User: How does this nanobody sit on its target, a cyanobacterial L-threonylcarbamoyladenylate synthase?

Target: MTQVSIAALVAAARSGRLVSFPTDTVPALAACPTATHAIYAAKHRPADKPLILMAATPGELWPFVQGSTEEQRCWQQMAARSWPGAVTLVLPASDRIPPGLGSQARTIGLRVPQWTLTQIILQQTGPLATTSVNESNHPPLLSVAEIQDQFPDVLLSQDWPLPTVPEGQPPIPSTVMQWTGGSEWSVLRQGAARVEIL

Starting nanobody: QVQLQESGGGLVQAGGSLRLSCKASGINSNMSIATWYRQAPGKERELVALIFKHFGGETVDSVKGRFTISRDNVQNTVYLEMNNLKPEDTAVYYCNAYSGLEGPDYWGQGTQVTVSS

Computed backbone of the complex, before any changes:
Amino acid sequence: MTQVSIAALVAAARSGRLVSFPTDTVPALAACPTATHAIYAAKHRPADKPLILMAATPGELWPFVQGSTEEQRCWQQMAARSWPGAVTLVLPASDRIPPGLGSQARTIGLRVPQWTLTQIILQQTGPLATTSVNESNHPPLLSVAEIQDQFPDVLLSQDWPLPTVPEGQPPIPSTVMQWTGGSEWSVLRQGAARVEIL
Amino acid sequence: QVQLQESGGGLVQAGGSLRLSCKASGINSNMSIATWYRQAPGKERELVALIFKHFGGETVDSVKGRFTISRDNVQNTVYLEMNNLKPEDTAVYYCNAYSGLEGPDYWGQGTQVTVSS
């Protein structure tokens, strides 16, 4: 039995345990930012594949990025258009990142998800390092039963919605936008959100 | 506005221990992330340790096992316990707090740590 109350889930995440919860896209597999090794081990994930840092507010994410004043203004504008929502922003990382969280290209993926339960969790945990719930290079798992079967040591939130994905339709992940400098963005992955680039 | 005050530095022989403190004061001095940096003479300032409000802390590899970062949220103070000090740890140690996206970070004035052989 791995479904627990929000309070128990928050305590487990804060102690460095692996947890899972739904989002407005696919379910997240999460750990506190100082315990990311557990995610890589559980997923057999290559060490050079980055994780996404999720938080309840953009303000909790900004300590992890660095850039010029003008770059930061561009980032705030994109975040205001995109968050809360199904958009991951890939931005230059600051040196406040625990070892192992950032990519080898010195960037970090950031997201404020739009899901009431997940917002309540993140308000209590603070920022969490996240990825989809699946072995690397496999489709994300969507149901509690699938996640419990494949990831028996991961604690799941209660009140998880039942999967209602129509047969033959894969789940749609977040849209991933990478900052390229020069006031420009690149769409690394077109997902659930349509993002206007100005 | 946050003000940071470091203390606890000094002269110590190799193998010794020191405990640095960083007290935060002012409006909204409740830091979500606090960091310790150090700067040796003629070198660039470098990260030593960080700690989250909601989680534990982490130290860089070069001091792992010797330094421990902790915080007291009631006193709004962050600590750096430094054990088994080596001459290469000689530096000015600075506490840092994030000021927001568009402003400069808050920095303390620094506290000197000198490790003699």

Reply: All structures and outcomes here are computed, not measured. Numbering runs sequentially along each chain, not by an antibody scheme. The nanobody's CDR2 lies against target R14, P33 and their neighbours, CDR1 meets target P63 and F64, and CDR3 reaches target W62 and R96. Framework Y37 hydrogen-bonds to target D95.

User: Binder E102 has no steady target contact. With E102N alone, would binding stay the same?

Reply: Yes, predicted binding is about the same. N102 hydrogen-bonds to target Q76, apparently adding little. The starting design remains the template, the best so far.

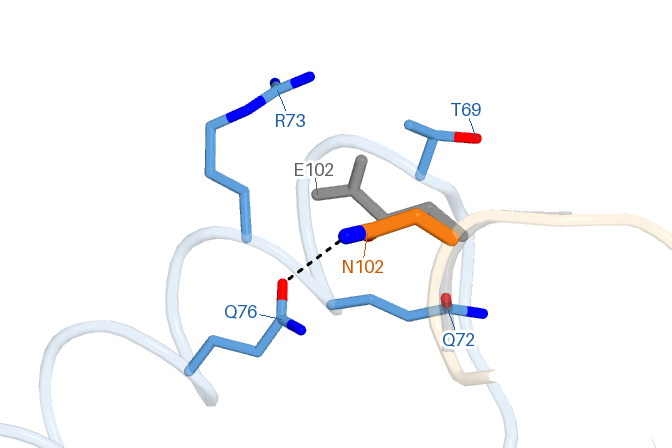
E102N near target Q72 and Q76, with the old side chain gray, the new orange and target residues blue. These views use one predicted model apiece and draw its polar contacts as dashes; the text follows the consensus of the predictions, so the two can differ.

User: Binder G103 also lacks steady contact. How does E102R+G103Y affect the bound state?

Reply: It is predicted to be stabilised, making this mutant the template. R102 packs against target Q72 and hydrogen-bonds to it and Q76, which may outweigh the like charge of nearby target R73. Y103 makes no steady contact, though neither mutation can be credited alone.

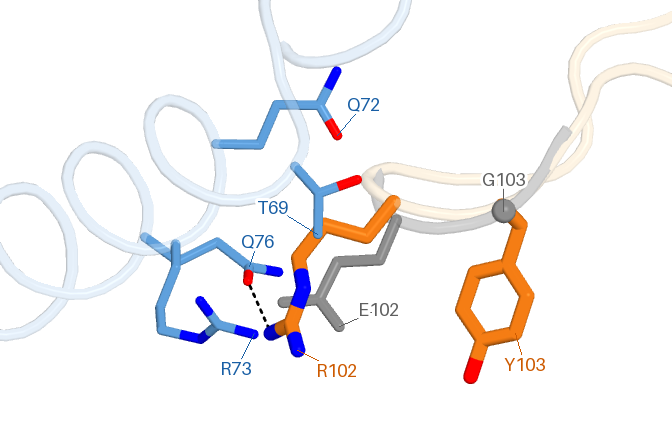
E102R+G103Y near target Q72, R73 and Q76.

User: Binder F55 packs against target R14, C32, P33, P127 and L128. How does binding shift with F55G?

Reply: Predicted binding drops sharply, with no reliable pose. Glycine probably leaves this largely nonpolar patch unfilled.

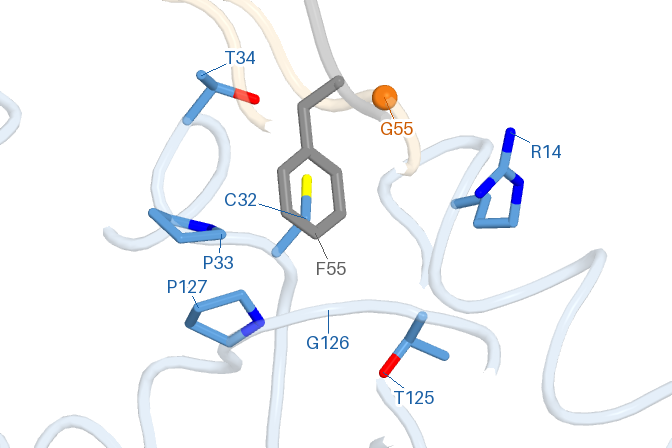
F55G beside target R14, C32 and P33.

User: Binder E58 touches target T34 and P99, while binder Y98 touches target W62, P63 and R96. Does E58G+Y98V hold on differently?

Reply: Yes, its modelled hold is far weaker, and its placement uncertain. Both side chains shrink, so either could cost packing.

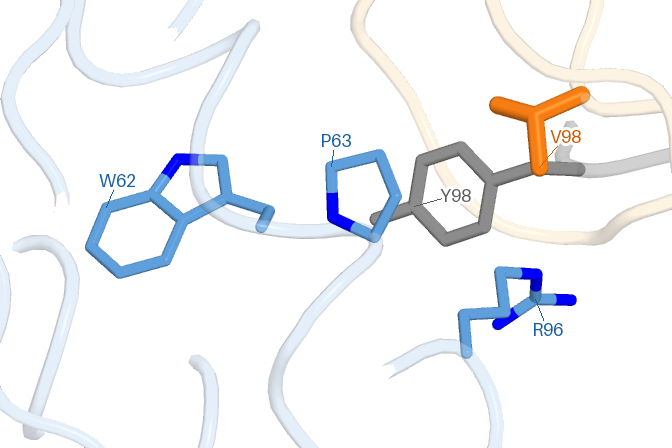
Y98V beside target W62, P63 and R96.

User: Binder F52 contacts target P33, T34, F64 and P98, and binder L101 contacts target W62, Q72 and Q76. Would F52I+L101G leave binding unchanged?

Reply: No, it is expected to fall steeply, and no convincing pose emerges. Lost packing at either position could be responsible.

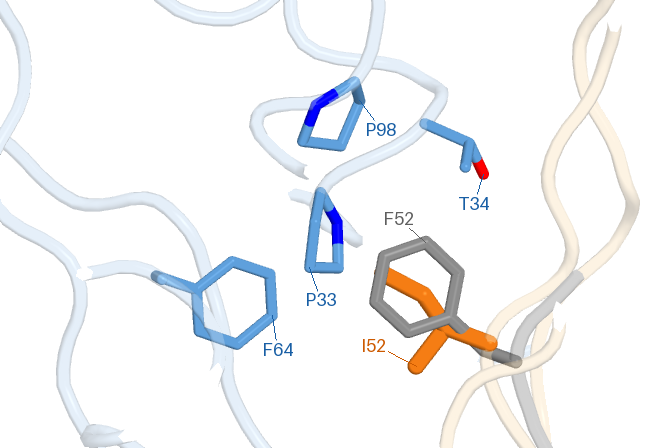
F52I beside target P33, F64 and P98.

User: What does F52Y, at that same position, do to the bound state?

Reply: The model stabilises it, and this becomes the template. Y52 keeps target F64 and P98 and hydrogen-bonds to target R96's backbone, so the added hydroxyl probably helps. Nearby, binder L47 gains target D95, and binder F55 trades target R14 and L128 for T34.

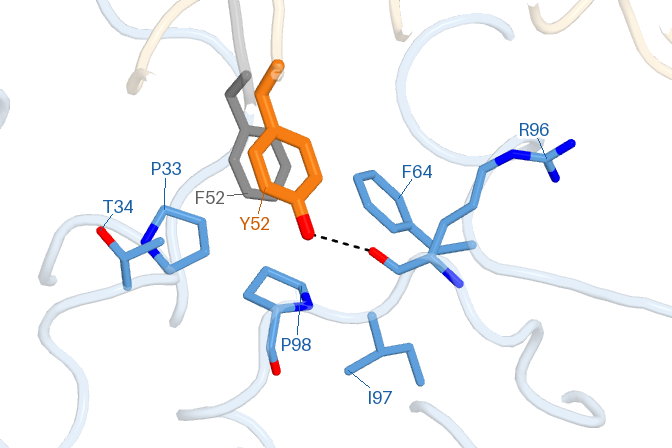
F52Y among target F64, R96 and P98.

User: Binder I33 rests on target P63 and F64, and binder N96 grazes target R96. Which way does I33F+N96D move binding?

Reply: Far downward in the prediction, without a dependable pose. Phenylalanine may crowd the site, or aspartate may be poorly accommodated despite the nearby arginine.

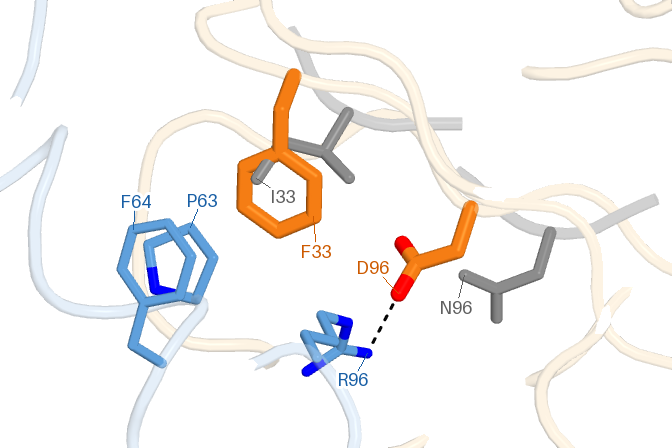
I33F+N96D near target P63, F64 and R96.

User: Binder M31 and P104 make no steady contact, while I33 and Y52 sit as described. Does M31I+I33L+Y52L+P104Q change the hold?

Reply: Yes, it is predicted to hold better and becomes the template. The pose shifts: L33 packs against target P63 and R96, and L52 against target P33, while I31 and Q104 lack steady contacts. Binder F55 regains target R14, and binder Y98 leaves target W62. A better overall fit may offset the lost tyrosine hydrogen bond, but no single mutation can claim the gain.

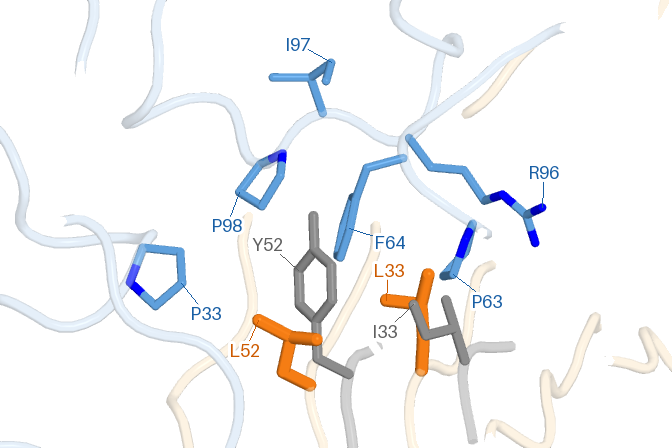
I33L+Y52L near target P33, P63 and R96.

User: Binder L52 touches target P33, and binder F55 now covers target R14, C32, P33, T125 and L128. Would binding stay the same with L52K+F55Y?

Reply: No, predicted binding falls heavily, and the pose is unresolved. Either a charge or a hydroxyl could be costly on this largely nonpolar surface.

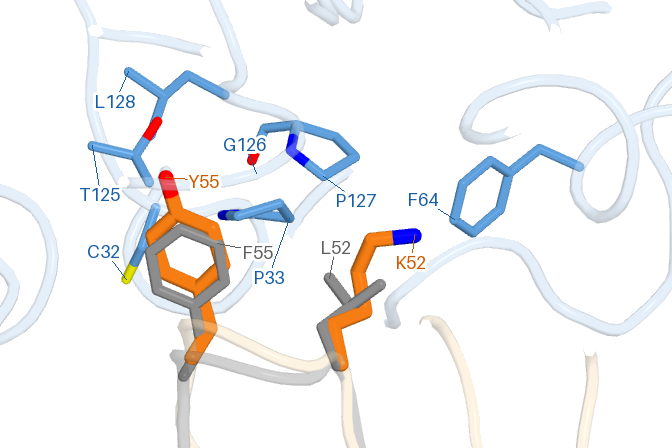
L52K+F55Y, overlaid on the template's pose, near target P33, F64 and L128.

User: Binder G100 brushes target G59 and E60, and binder D105 forms a salt bridge with target R96. How does G100V+D105E affect the complex?

Reply: It is strongly destabilised in the model, with no trustworthy pose. Valine may constrain the loop, or the longer acid may misalign the bridge.

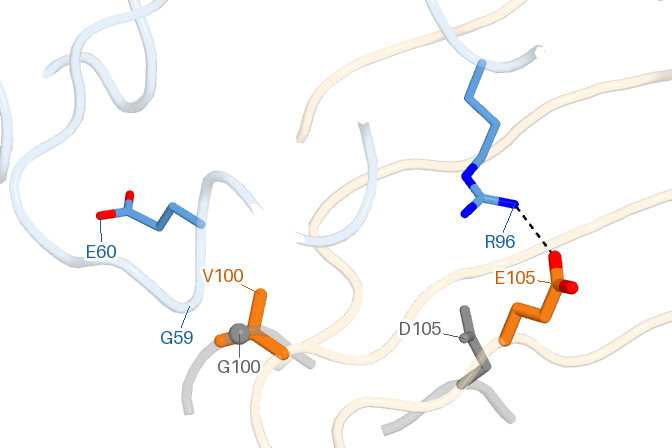
G100V+D105E near target G59, E60 and R96.

User: Binder Y98 now hydrogen-bonds to target G59's backbone and packs against target P63. Does Y98E shift binding?

Reply: It shifts far downward in the prediction, leaving no clear pose. Glutamate probably replaces neither the ring's packing nor the hydroxyl's hydrogen bond.

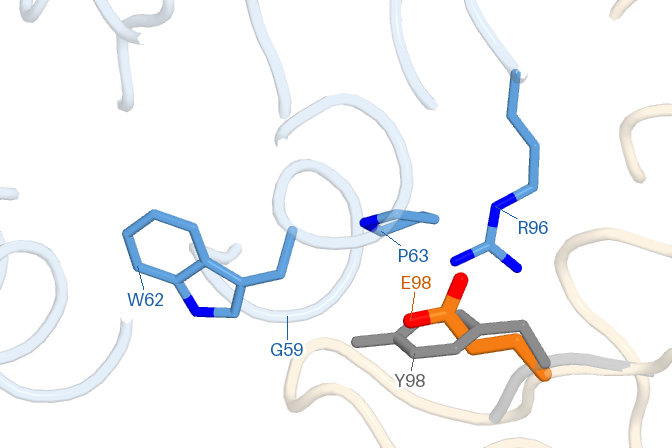
Y98E, overlaid on the template's pose, near target G59 and P63.

User: Binder H54 hydrogen-bonds to target R14 and touches T125. With binder L33, F55 and G100 sitting as before, does L33V+H54D+F55G+G100L hold differently?

Reply: Yes, the predicted hold is far poorer, with no settled placement. F55G is damaging alone in an earlier template, so this says little about the others.

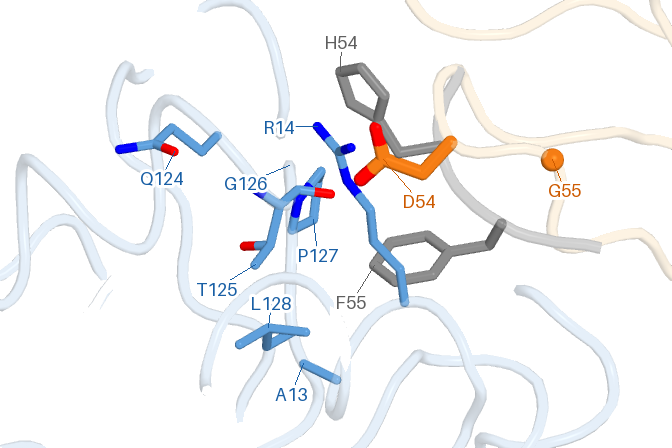
H54D+F55G, overlaid on the template's pose, near target R14 and T125.

User: H54Q+F55S+Y98I+G100D alters binder residues facing target R14, P33, P63 and G59. Would binding be unchanged?

Reply: No, a large decrease is predicted, and the pose is uncertain. Losing both aromatic rings is a plausible cause, though not isolated.

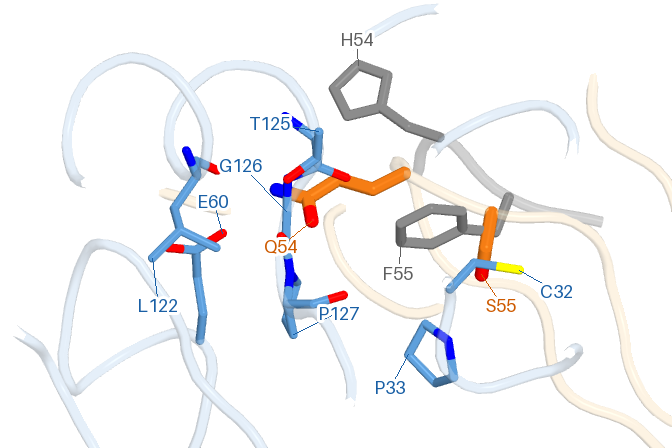
H54Q+F55S, overlaid on the template's pose, near target P33 and T125.

User: How does Y98R, replacing the tyrosine against target G59 and P63, affect the bound state?

Reply: The model greatly destabilises it and finds no reliable pose. Since both charges fare badly here, the tyrosine's shape and chemistry probably matter.

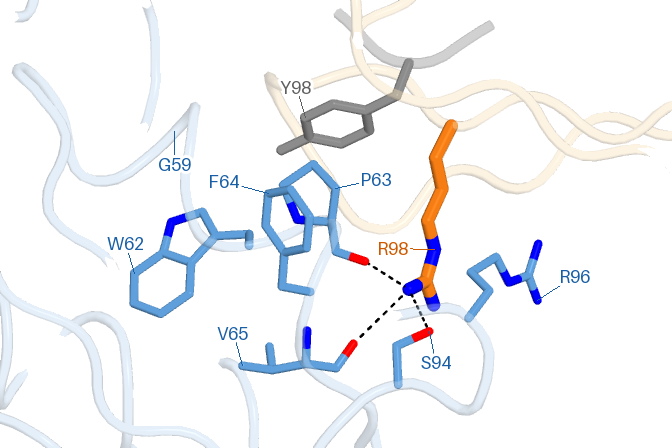
Y98R near target G59, P63 and R96.

User: Binder L33 touches target P63 and R96, and binder L50 touches target R96 and P98. Where does L33F+L50F take binding?

Reply: Steeply down, by prediction, with no convincing placement. Two larger rings around target R96 may overcrowd it.

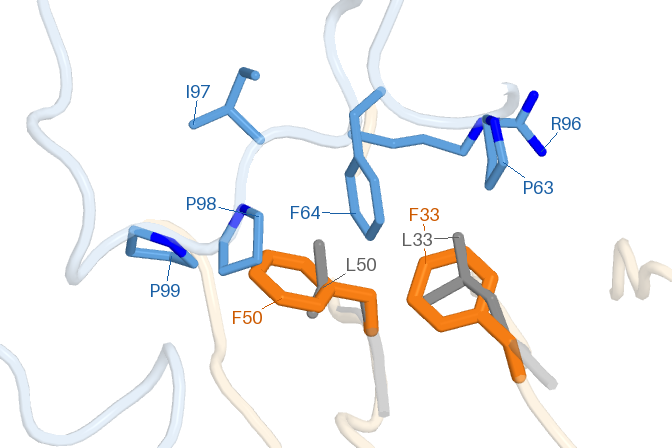
L33F+L50F, overlaid on the template's pose, near target P63, R96 and P98.

User: In this template, binder Y103 packs against target G59, W62 and Q76. Does Y103K hold any differently?

Reply: Not really; the modelled hold is similar, so the template stays. K103 keeps only target G59, suggesting that the ring's other contacts are dispensable.

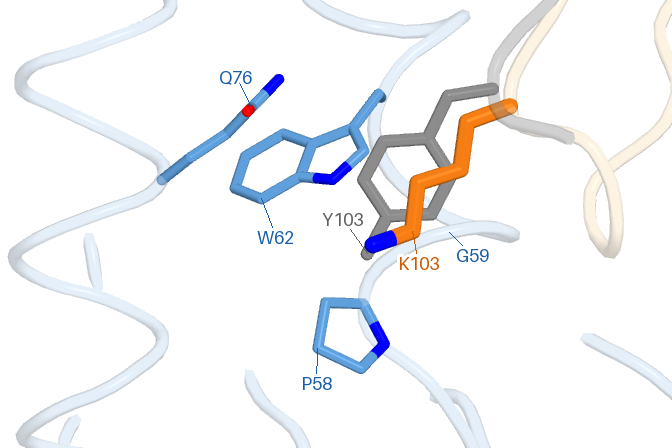
Y103K near target G59, W62 and Q76.

User: L52I+F55L+Y98R+G100L changes binder residues over target P33, P63 and G59. Would binding remain the same?

Reply: No, predicted binding is far lower, without a dependable pose. Y98R alone is enough for such a loss, which obscures the other mutations' effects.

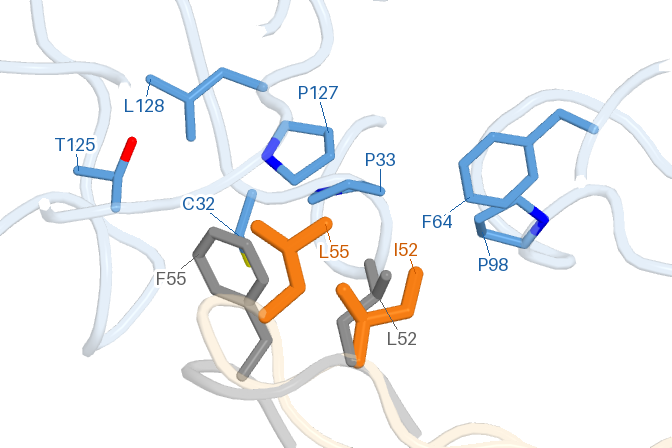
L52I+F55L, overlaid on the template's pose, near target P33, F64 and L128.

User: What does H54E+Y98V do to the bound state, given binder H54's bond to target R14 and binder Y98's to target G59?

Reply: It is predicted to be much less stable, with no clear pose. Losing the tyrosine could explain that, so glutamate's own effect is unknown.

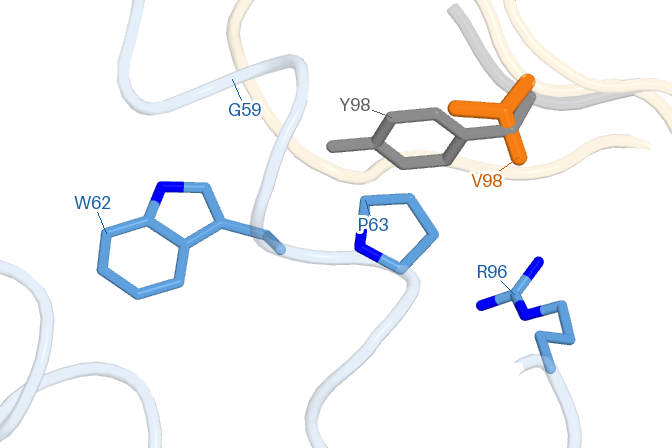
Y98V, overlaid on the template's pose, near target G59 and P63.

User: Which design is best overall, and what does this target want?

Reply: The best carries M31I+I33L+F52L+E102R+G103Y+P104Q. It is predicted to bind far better than the start, with moderate confidence in its interface.

Final nanobody: QVQLQESGGGLVQAGGSLRLSCKASGINSNISLATWYRQAPGKERELVALILKHFGGETVDSVKGRFTISRDNVQNTVYLEMNNLKPEDTAVYYCNAYSGLRYQDYWGQGTQVTVSS

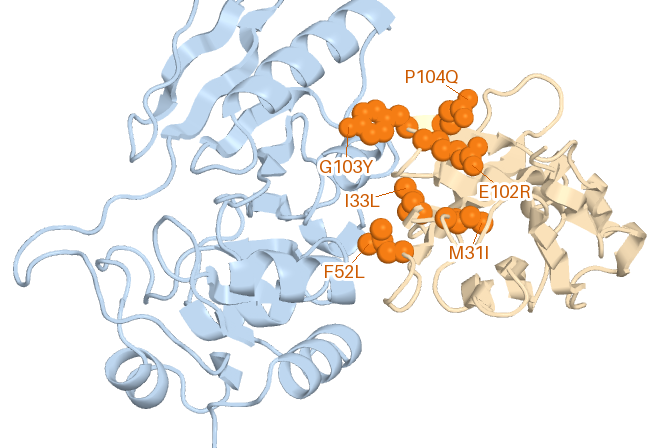
The final complex, with the target pale blue, the binder pale orange and side chains differing from the start as orange spheres.

The predictions most clearly favor two binder aromatics: F55 on the patch around target C32, P33 and L128, and Y98 against target P63 and G59's backbone. Binder position 52 accepts tyrosine or, with accompanying mutations and a shifted pose, leucine. Binder L33, L47 and L50 supply aliphatic packing around target R96.

The best model also keeps polar links from binder Y37 to target D95, binder H54 to target R14, and binder D105 to target R96, though none is tested alone. Binder position 103 tolerates tyrosine or lysine.

The predictions argue against stripping the side chain at binder 55 or placing a charge at binder 98. Larger residues at binder 33, 50 and 100 also look unfavorable, but that evidence comes only from combined mutations.